# Editing a nanobody against a peptidase M17 domain

Target, a peptidase M17 leucyl aminopeptidase N-terminal domain-containing protein from Myxococcia (possibly a single domain of it): MSRRARIDVEVANLRRLDDCPGDLLILTVFADERPLPGLAGLADWRLCGALSRWFLEGFVTGEAGERVLYPTRGRLSHPKLFLLGLGPRAQHRTDRACLLAREGMAAAIALGAARITCGLFGMERLPTPLERSVPELLATLTADPALELLTLTVEAPLVDRVKEITGMARQA

Starting nanobody: QVQLVESGGGLVQAEGSLRLSCLVSGDVSSIYIMGWYRQAPGKQREFVARINTFGSTKYADSVRGRFTISKDNSKKTLYLQMGSLQPEDTAVYYCRLVAFGDYWGQGTQVTVSS

Co-folded model of the target and the binder:
Amino acid sequence: MSRRARIDVEVANLRRLDDCPGDLLILTVFADERPLPGLAGLADWRLCGALSRWFLEGFVTGEAGERVLYPTRGRLSHPKLFLLGLGPRAQHRTDRACLLAREGMAAAIALGAARITCGLFGMERLPTPLERSVPELLATLTADPALELLTLTVEAPLVDRVKEITGMARQA
Amino acid sequence: QVQLVESGGGLVQAEGSLRLSCLVSGDVSSIYIMGWYRQAPGKQREFVARINTFGSTKYADSVRGRFTISKDNSKKTLYLQMGSLQPEDTAVYYCRLVAFGDYWGQGTQVTVSS
Repeated sequence: MSRRARIDVEVANLRRLDDCPGDLLILTVFADERPLPGLAGLADWRLCGALSRWFLEGFVTGEAGERVLYPTRGRLSHPKLFLLGLGPRAQHRTDRACLLAREGMAAAIALGAARITCGLFGMERLPTPLERSVPELLATLTADPALELLTLTVEAPLVDRVKEITGMARQA
Repeated sequence: QVQLVESGGGLVQAEGSLRLSCLVSGDVSSIYIMGWYRQAPGKQREFVARINTFGSTKYADSVRGRFTISKDNSKKTLYLQMGSLQPEDTAVYYCRLVAFGDYWGQGTQVTVSS
């Protein structure tokens, strides 16, 4: 296949998210991590606490593979929010992250998304070096030719490192 | 246009049983979570139980072991089987659906007499 998705790497904040051209935002959450950290917490603030209320009520638990599709109604630049559970932090592994990423991307593409924004599916929390885990994640996230744009959002200290890994992986 | 219509509420004596139903009409995303909430007089609405697309369930501590949530996809119906009912279970019970939107039913009254 001579065509492949463009991959951008951005800081995980609302300002950069607002500038991302995206159809759908995938937010991942651990079942046992509260308050919602990082971009999930920032997006929740934009959504007037809707995500946190679901978790506080027990309506959404964050169990592995649990999915919620939510219209952002102009509160985020991405019209669709896809919340995906990662399960408990202690059970999280590189192979689980890749499985959830594959399933999440398949679902997002089936919904008609071609420009998708997501994080690292919790790989930054694992002992596996990002230099090993991120290339595997990228191969998974970009496998479907229907994807036109992947934007990776990462915490500021990781941006340069993830950009370097992404550049090397695309040359392979 | 998604609509939720609850039924099955009523008056029951303590230790009795009741089954609530919630009929879902309209086009619903295949990605959903459904559940039950209740609101007693003078209290805030509280979570009771939910079931997700995969059949995974979660219950509030106050009802665990006594209530069972289930769904019948062919009938587009959510159920709440309530057993060992107590006066403190008296409330209006609401059906909720999150499926590319957040939808609520009108509520059905459950009254448990001592």

The site spans the target's helical Trp54 and Glu57, a loop from Gly58 to Ala64, and a strand from Gly65 to Pro71, with Phe82 nearby. The nanobody binder meets it with its three variable loops (CDRs) and part of its framework. Numbering is sequential along each chain, not by an antibody scheme.

All structures and outcomes here are computer predictions, not laboratory measurements. Each step edits the binder and is judged against the running best, initially the starting design; only improvements carry forward.

## Step 1: glycine in place of Arg96

What does removing this CDR3 side chain do?

Result: Predicted affinity falls sharply. Arg96 forms a salt bridge with target Glu57 and rests against target Phe59. Glycine can do neither, which probably explains why the variant has no reliable placement.

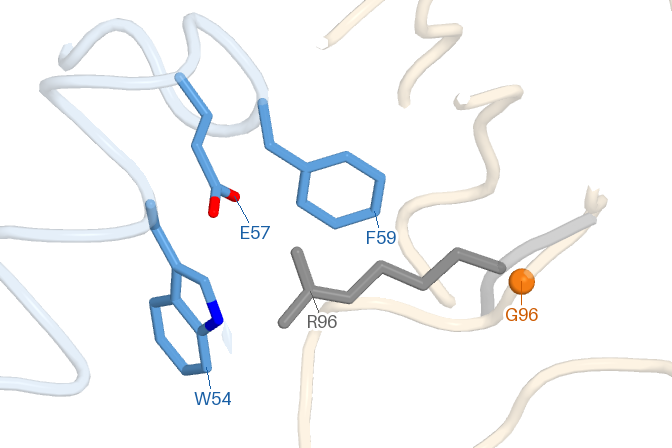
Glycine in place of Arg96, overlaid on the earlier pose near Trp54, Glu57 and Phe59, with the old side chain gray, the new residue orange and the target blue. Here and below, any dashes link polar atoms that lie close in one sampled model; a bond that most other predictions lack is treated as absent in the text.

## Step 2: tryptophan in place of Phe100, asparagine in place of Asp102

How does CDR3 fare with a larger ring and one less charge?

Result: The pair is predicted to destabilize the complex greatly. Phe100 lies against target Leu69, Tyr70, Pro71 and Lys80, sharing a backbone hydrogen bond with Leu69; Asp102 only grazes target Trp54. The variant's position is uncertain. Tryptophan may crowd the strand, but neither edit is tested alone.

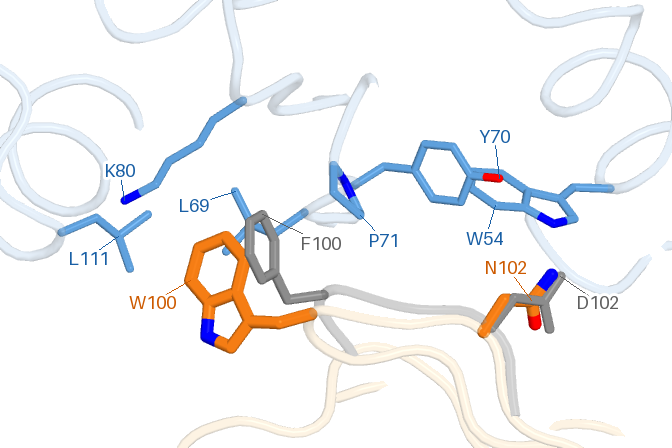
Trp100 and Asn102, overlaid on the earlier pose near target Trp54, Leu69, Tyr70 and Pro71.

## Step 3: isoleucine in place of Val28, asparagine in place of Ser30

What follows from slightly enlarging these CDR1 residues?

Result: The modelled interface improves, and both edits enter the running best. Neither position touches the target consistently, before or after. Binder Ile33 gains contact with target Val60, perhaps through a loop adjustment, but the contacts offer no direct explanation.

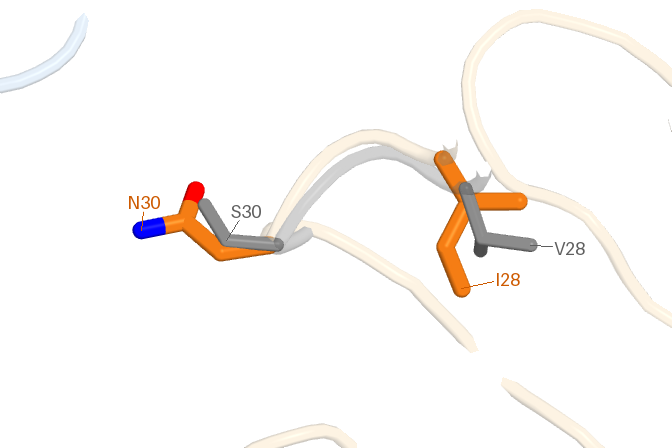
Ile28 and Asn30, with no target residue close enough to draw.

## Step 4: isoleucine in place of Arg50

How does a branched hydrocarbon compare with this CDR2 arginine?

Result: The variant is far less likely to bind, by the model. Arg50 forms salt bridges with target Glu63 and Glu66, hydrogen-bonds to Thr61 and the Phe59 backbone, and leans on Phe59. Isoleucine's side chain cannot supply those polar links, and no dependable pose emerges.

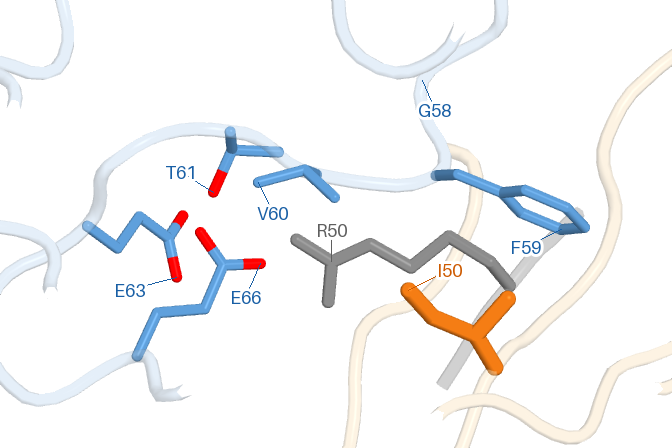
Isoleucine in place of Arg50, near target Phe59, Thr61, Glu63 and Glu66.

## Step 5: methionine in place of Val98, leucine in place of Phe100

What happens when CDR3's hydrophobic side chains change shape?

Result: This design is expected to be a weaker binder. Met98 keeps valine's contacts with target Trp54 and Phe59 and adds Val68. Leu100, however, loses target Tyr70, Pro71 and the backbone bond to Leu69. Those losses may outweigh the gain.

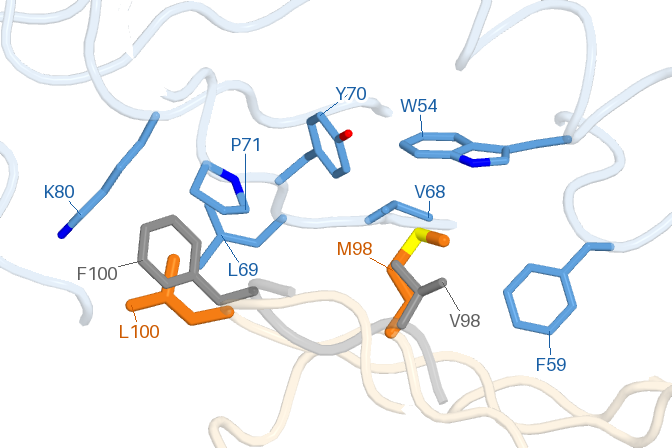
Met98 and Leu100 beside target Trp54, Phe59, Val68 and Leu69.

## Step 6: leucine in place of Ile33, asparagine in place of Arg96

What comes of rebranching a CDR1 residue and neutralizing a CDR3 one?

Result: The modelled interface deteriorates severely. Ile33 sits against target Phe59, Val60, Glu66 and Val68; the variant cannot be placed with confidence. Losing the salt bridge to target Glu57 could suffice, as step 1 suggests, so leucine's effect remains unknown.

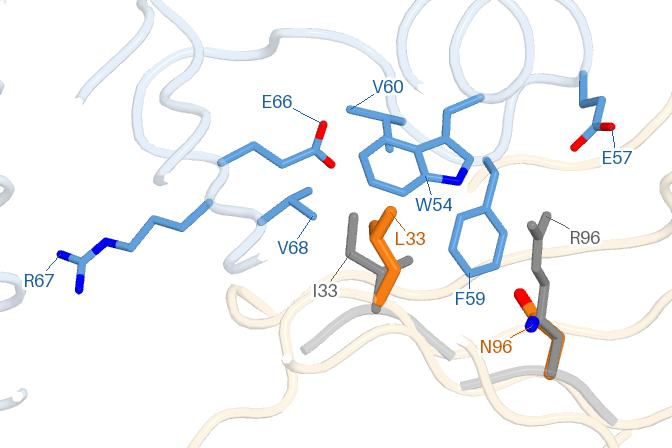
Leu33 and Asn96, overlaid on the earlier pose near target Glu57, Phe59 and Val68.

## Step 7: glutamate in place of Lys58, methionine in place of Asp102

How does the binder respond to reversing one charge and removing another?

Result: Predicted affinity drops steeply. Binder Lys58 touches target Gly58, while Asp102 brushes target Trp54 and Tyr70. Such modest contacts hardly explain why the variant finds no convincing pose, though the acidic target loop might repel the new glutamate.

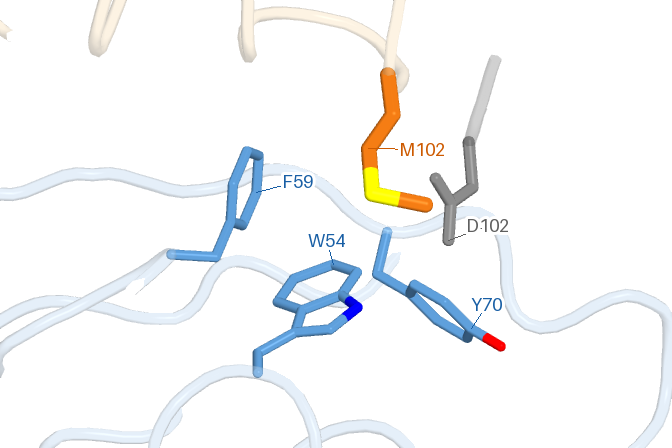
Methionine in place of Asp102, near target Trp54, Phe59 and Tyr70.

## Step 8: methionine in place of Arg50, tyrosine in place of Arg96

What do large, uncharged side chains do at these positions?

Result: The edits are predicted to destabilize the complex severely. Met50 retains only contact with target Phe59, and Tyr96 finds no lasting partner. The binder shifts, pulling its Ile31 off target Arg67, Val68 and Phe82. Binder Tyr32 now meets target Leu69, and binder Asp102 pairs with target Arg73, apparently poor compensation for the arginines' salt bridges.

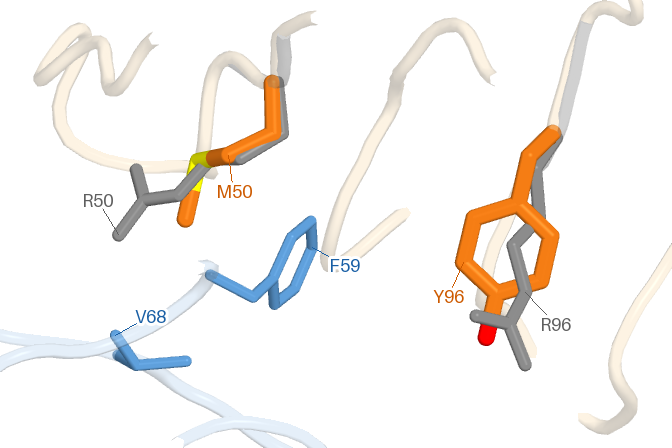
Met50 and Tyr96 with target Phe59 and Val68, the old binder overlaid on the new pose.

## Step 9: glutamate in place of Phe54, methionine in place of Phe100

What does exchanging these CDR2 and CDR3 rings bring?

Result: Predicted affinity falls. Binder Glu54 trades contact with target Gly65 for a salt bridge to Arg67, and Met100 preserves phenylalanine's contacts, backbone bond included. Meanwhile, binder Asn52 loses its hydrogen bond to target Glu66. A new salt bridge evidently guarantees no net gain.

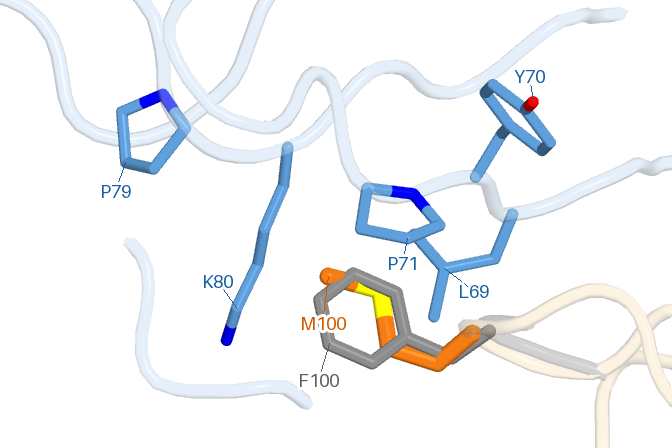
Methionine in place of Phe100, beside target Leu69, Tyr70, Pro71 and Lys80.

## Step 10: leucine in place of Phe54, serine in place of Gly101

How do a smaller CDR2 residue and a less flexible CDR3 residue combine?

Result: The variant is less likely to bind, by the model. Leu54 touches target Glu63 as well as Gly65, position 101 stays peripheral, and binder Ile31 reaches target Leu111. Losses elsewhere probably matter more: binder Arg50's bridge to target Glu63, Phe100's backbone bond to target Leu69, and Ile33's contact with target Val60.

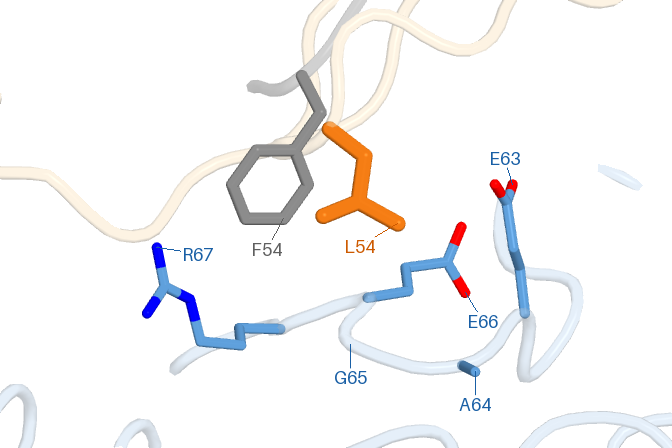
Leucine in place of Phe54, near target Glu63, Gly65 and Arg67.

## Step 11: threonine in place of Ile31, isoleucine in place of Val98

What happens when CDR1 loses hydrophobic bulk and CDR3 gains some?

Result: The modelled interface deteriorates. The smaller, polar Thr31 keeps target Arg67 and Val68 but loses Phe82, while Ile98 reaches nothing beyond valine's partners. Binder Arg50 also loses its bridge to target Glu63. Either loss could contribute.

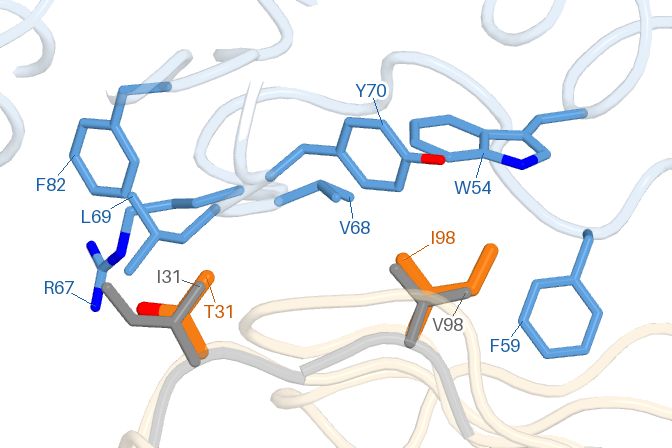
Thr31 and Ile98 with target Trp54, Phe59, Val68 and Phe82.

## Step 12: arginine in place of Phe54, asparagine in place of Phe100

How do a positive and a neutral polar side chain compare with these rings?

Result: This design is expected to be a stronger binder and becomes the running best. Arg54 only skims target Ala64, Gly65 and Glu103. Asn100 keeps its contact and backbone bond with target Leu69 but gives up Tyr70, Pro71 and Lys80. Positive charge may suit the acidic surroundings, but the contacts do not explain the gain, and neither edit can claim it alone.

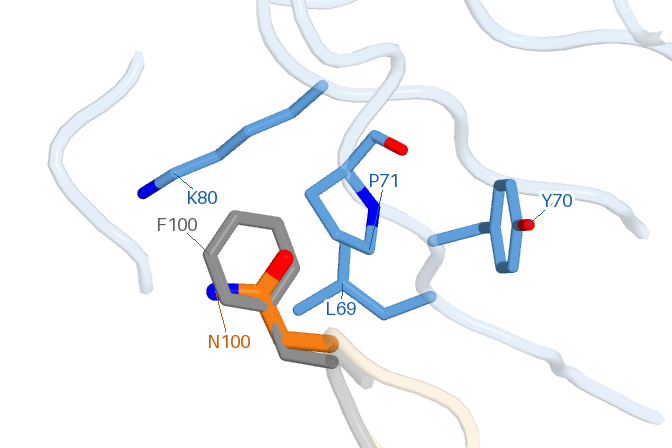
Asparagine in place of Phe100, near target Leu69, Tyr70, Pro71 and Lys80.

## Step 13: leucine in place of Val98

What does a longer branched side chain do here?

Result: The edit is predicted to stabilize the complex and joins the running best. Leu98 keeps target Trp54 and Phe59 and extends to Val68 and Tyr70. Branching farther from the backbone than valine or isoleucine, it probably fills this hydrophobic patch better.

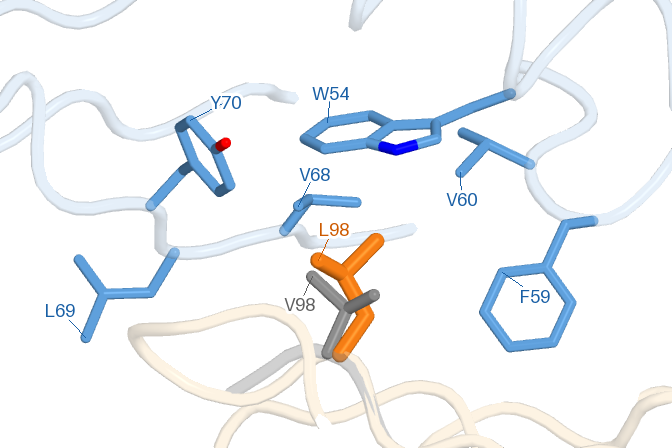
Leucine in place of Val98, among target Trp54, Phe59, Val68 and Tyr70.

## Step 14: asparagine in place of Gly35

What follows from adding a side chain at this CDR1 position?

Result: Predicted affinity falls dramatically. Gly35 makes only glancing contact with target Phe59, yet the variant has no trustworthy pose. Glycine may leave room for that ring, which asparagine would crowd.

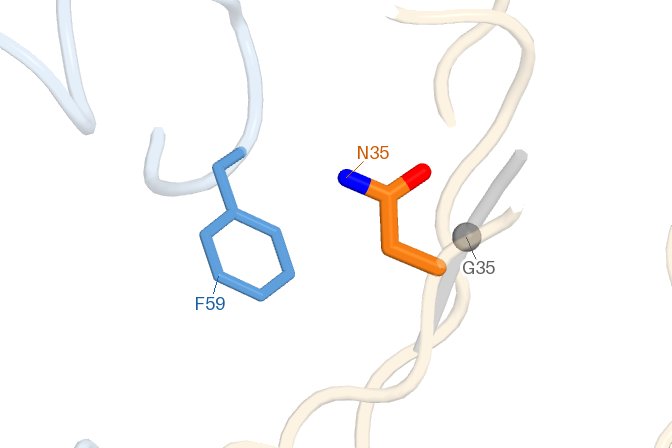
Asparagine in place of Gly35, beside target Phe59.

## Step 15: alanine in place of Ile33, serine in place of Asn52

What does trimming these CDR1 and CDR2 residues do?

Result: The design is expected to be a much weaker binder. Ala33 keeps target Phe59 but loses Val60 and Glu66. Ser52 lacks asparagine's hydrogen bonds to target Glu63 and Glu66. Both side chains seem too short, and binder Arg54's closer contact with target Gly65 does not compensate.

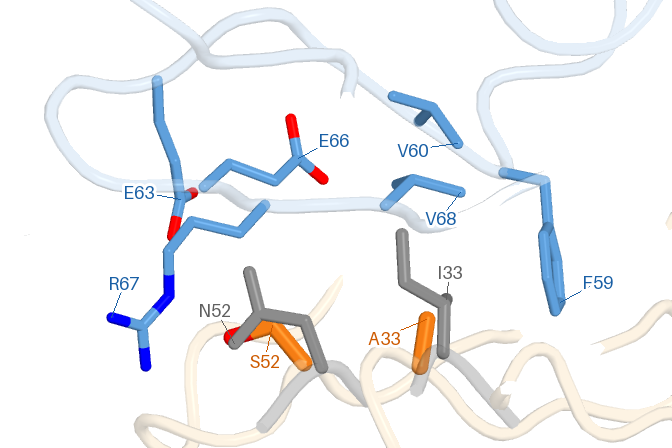
Ala33 and Ser52 near target Phe59, Val60, Glu63 and Glu66.

## Step 16: leucine in place of Ile31, isoleucine in place of Arg96

How does the interface respond to this pair of hydrophobic replacements?

Result: Binding becomes far less likely, by the model. Ile31 covers target Arg67, Val68, Leu69 and Phe82, but the variant's contacts cannot be read reliably. Removing the charge opposite target Glu57 is again a plausible cause, leaving Leu31's effect unresolved.

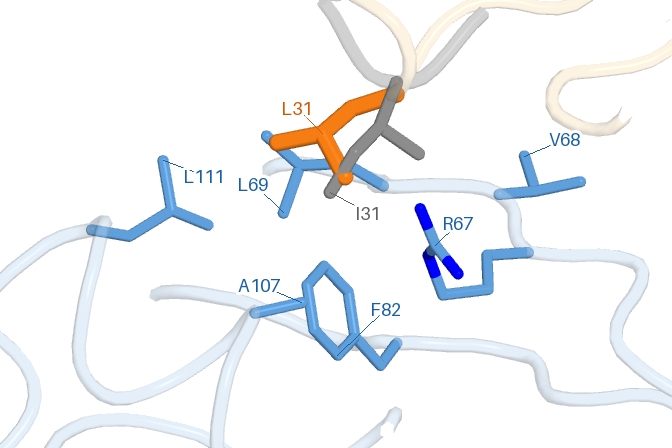
Leucine in place of Ile31, near target Arg67, Val68, Leu69 and Phe82.

## Step 17: tyrosine in place of Leu98

How does an aromatic side chain fare here?

Result: The modelled interface deteriorates drastically. Leucine nestles among target Trp54, Phe59, Val68 and Tyr70, whereas the variant yields no credible arrangement. Tyrosine's rigid, hydroxyl-tipped ring is probably too large for that space.

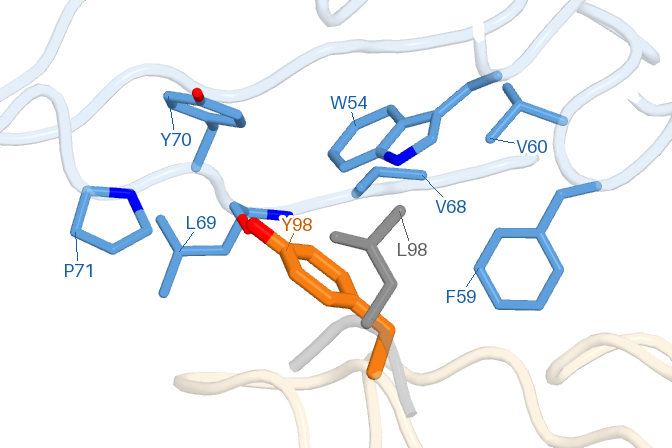
Tyrosine in place of Leu98, near target Trp54, Phe59, Val68 and Tyr70.

## The overall best design

The design from step 13 carries Ile28, Asn30, Arg54, Leu98 and Asn100. Its interface is confidently modelled, and it is predicted to bind much better than the start.

Final nanobody: QVQLVESGGGLVQAEGSLRLSCLVSGDISNIYIMGWYRQAPGKQREFVARINTRGSTKYADSVRGRFTISKDNSKKTLYLQMGSLQPEDTAVYYCRLLANGDYWGQGTQVTVSS

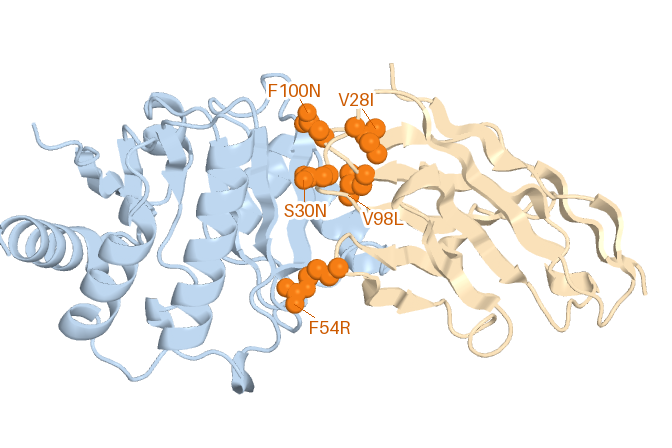
The final complex, with the target pale blue, the binder pale orange and the changed side chains as orange spheres.

## What this target wants

The predictions favor arginines at binder positions 50 and 96, the first facing target Glu63 and Glu66, the second Glu57. Binder Asn52, Ser56 and Tyr37 add hydrogen bonds to these glutamates.

They also favor close hydrophobic packing around target Phe59, from binder Ile33, Tyr37, Phe47 and Leu98, with Ile31 reaching target Phe82. Binder position 100 pairs its backbone with target Leu69 and needs no ring, at least alongside Arg54.

The predictions argue against replacing Arg50 or Arg96 with uncharged residues, putting asparagine at 35 or tyrosine at 98, and shortening Ile33 and Asn52 together.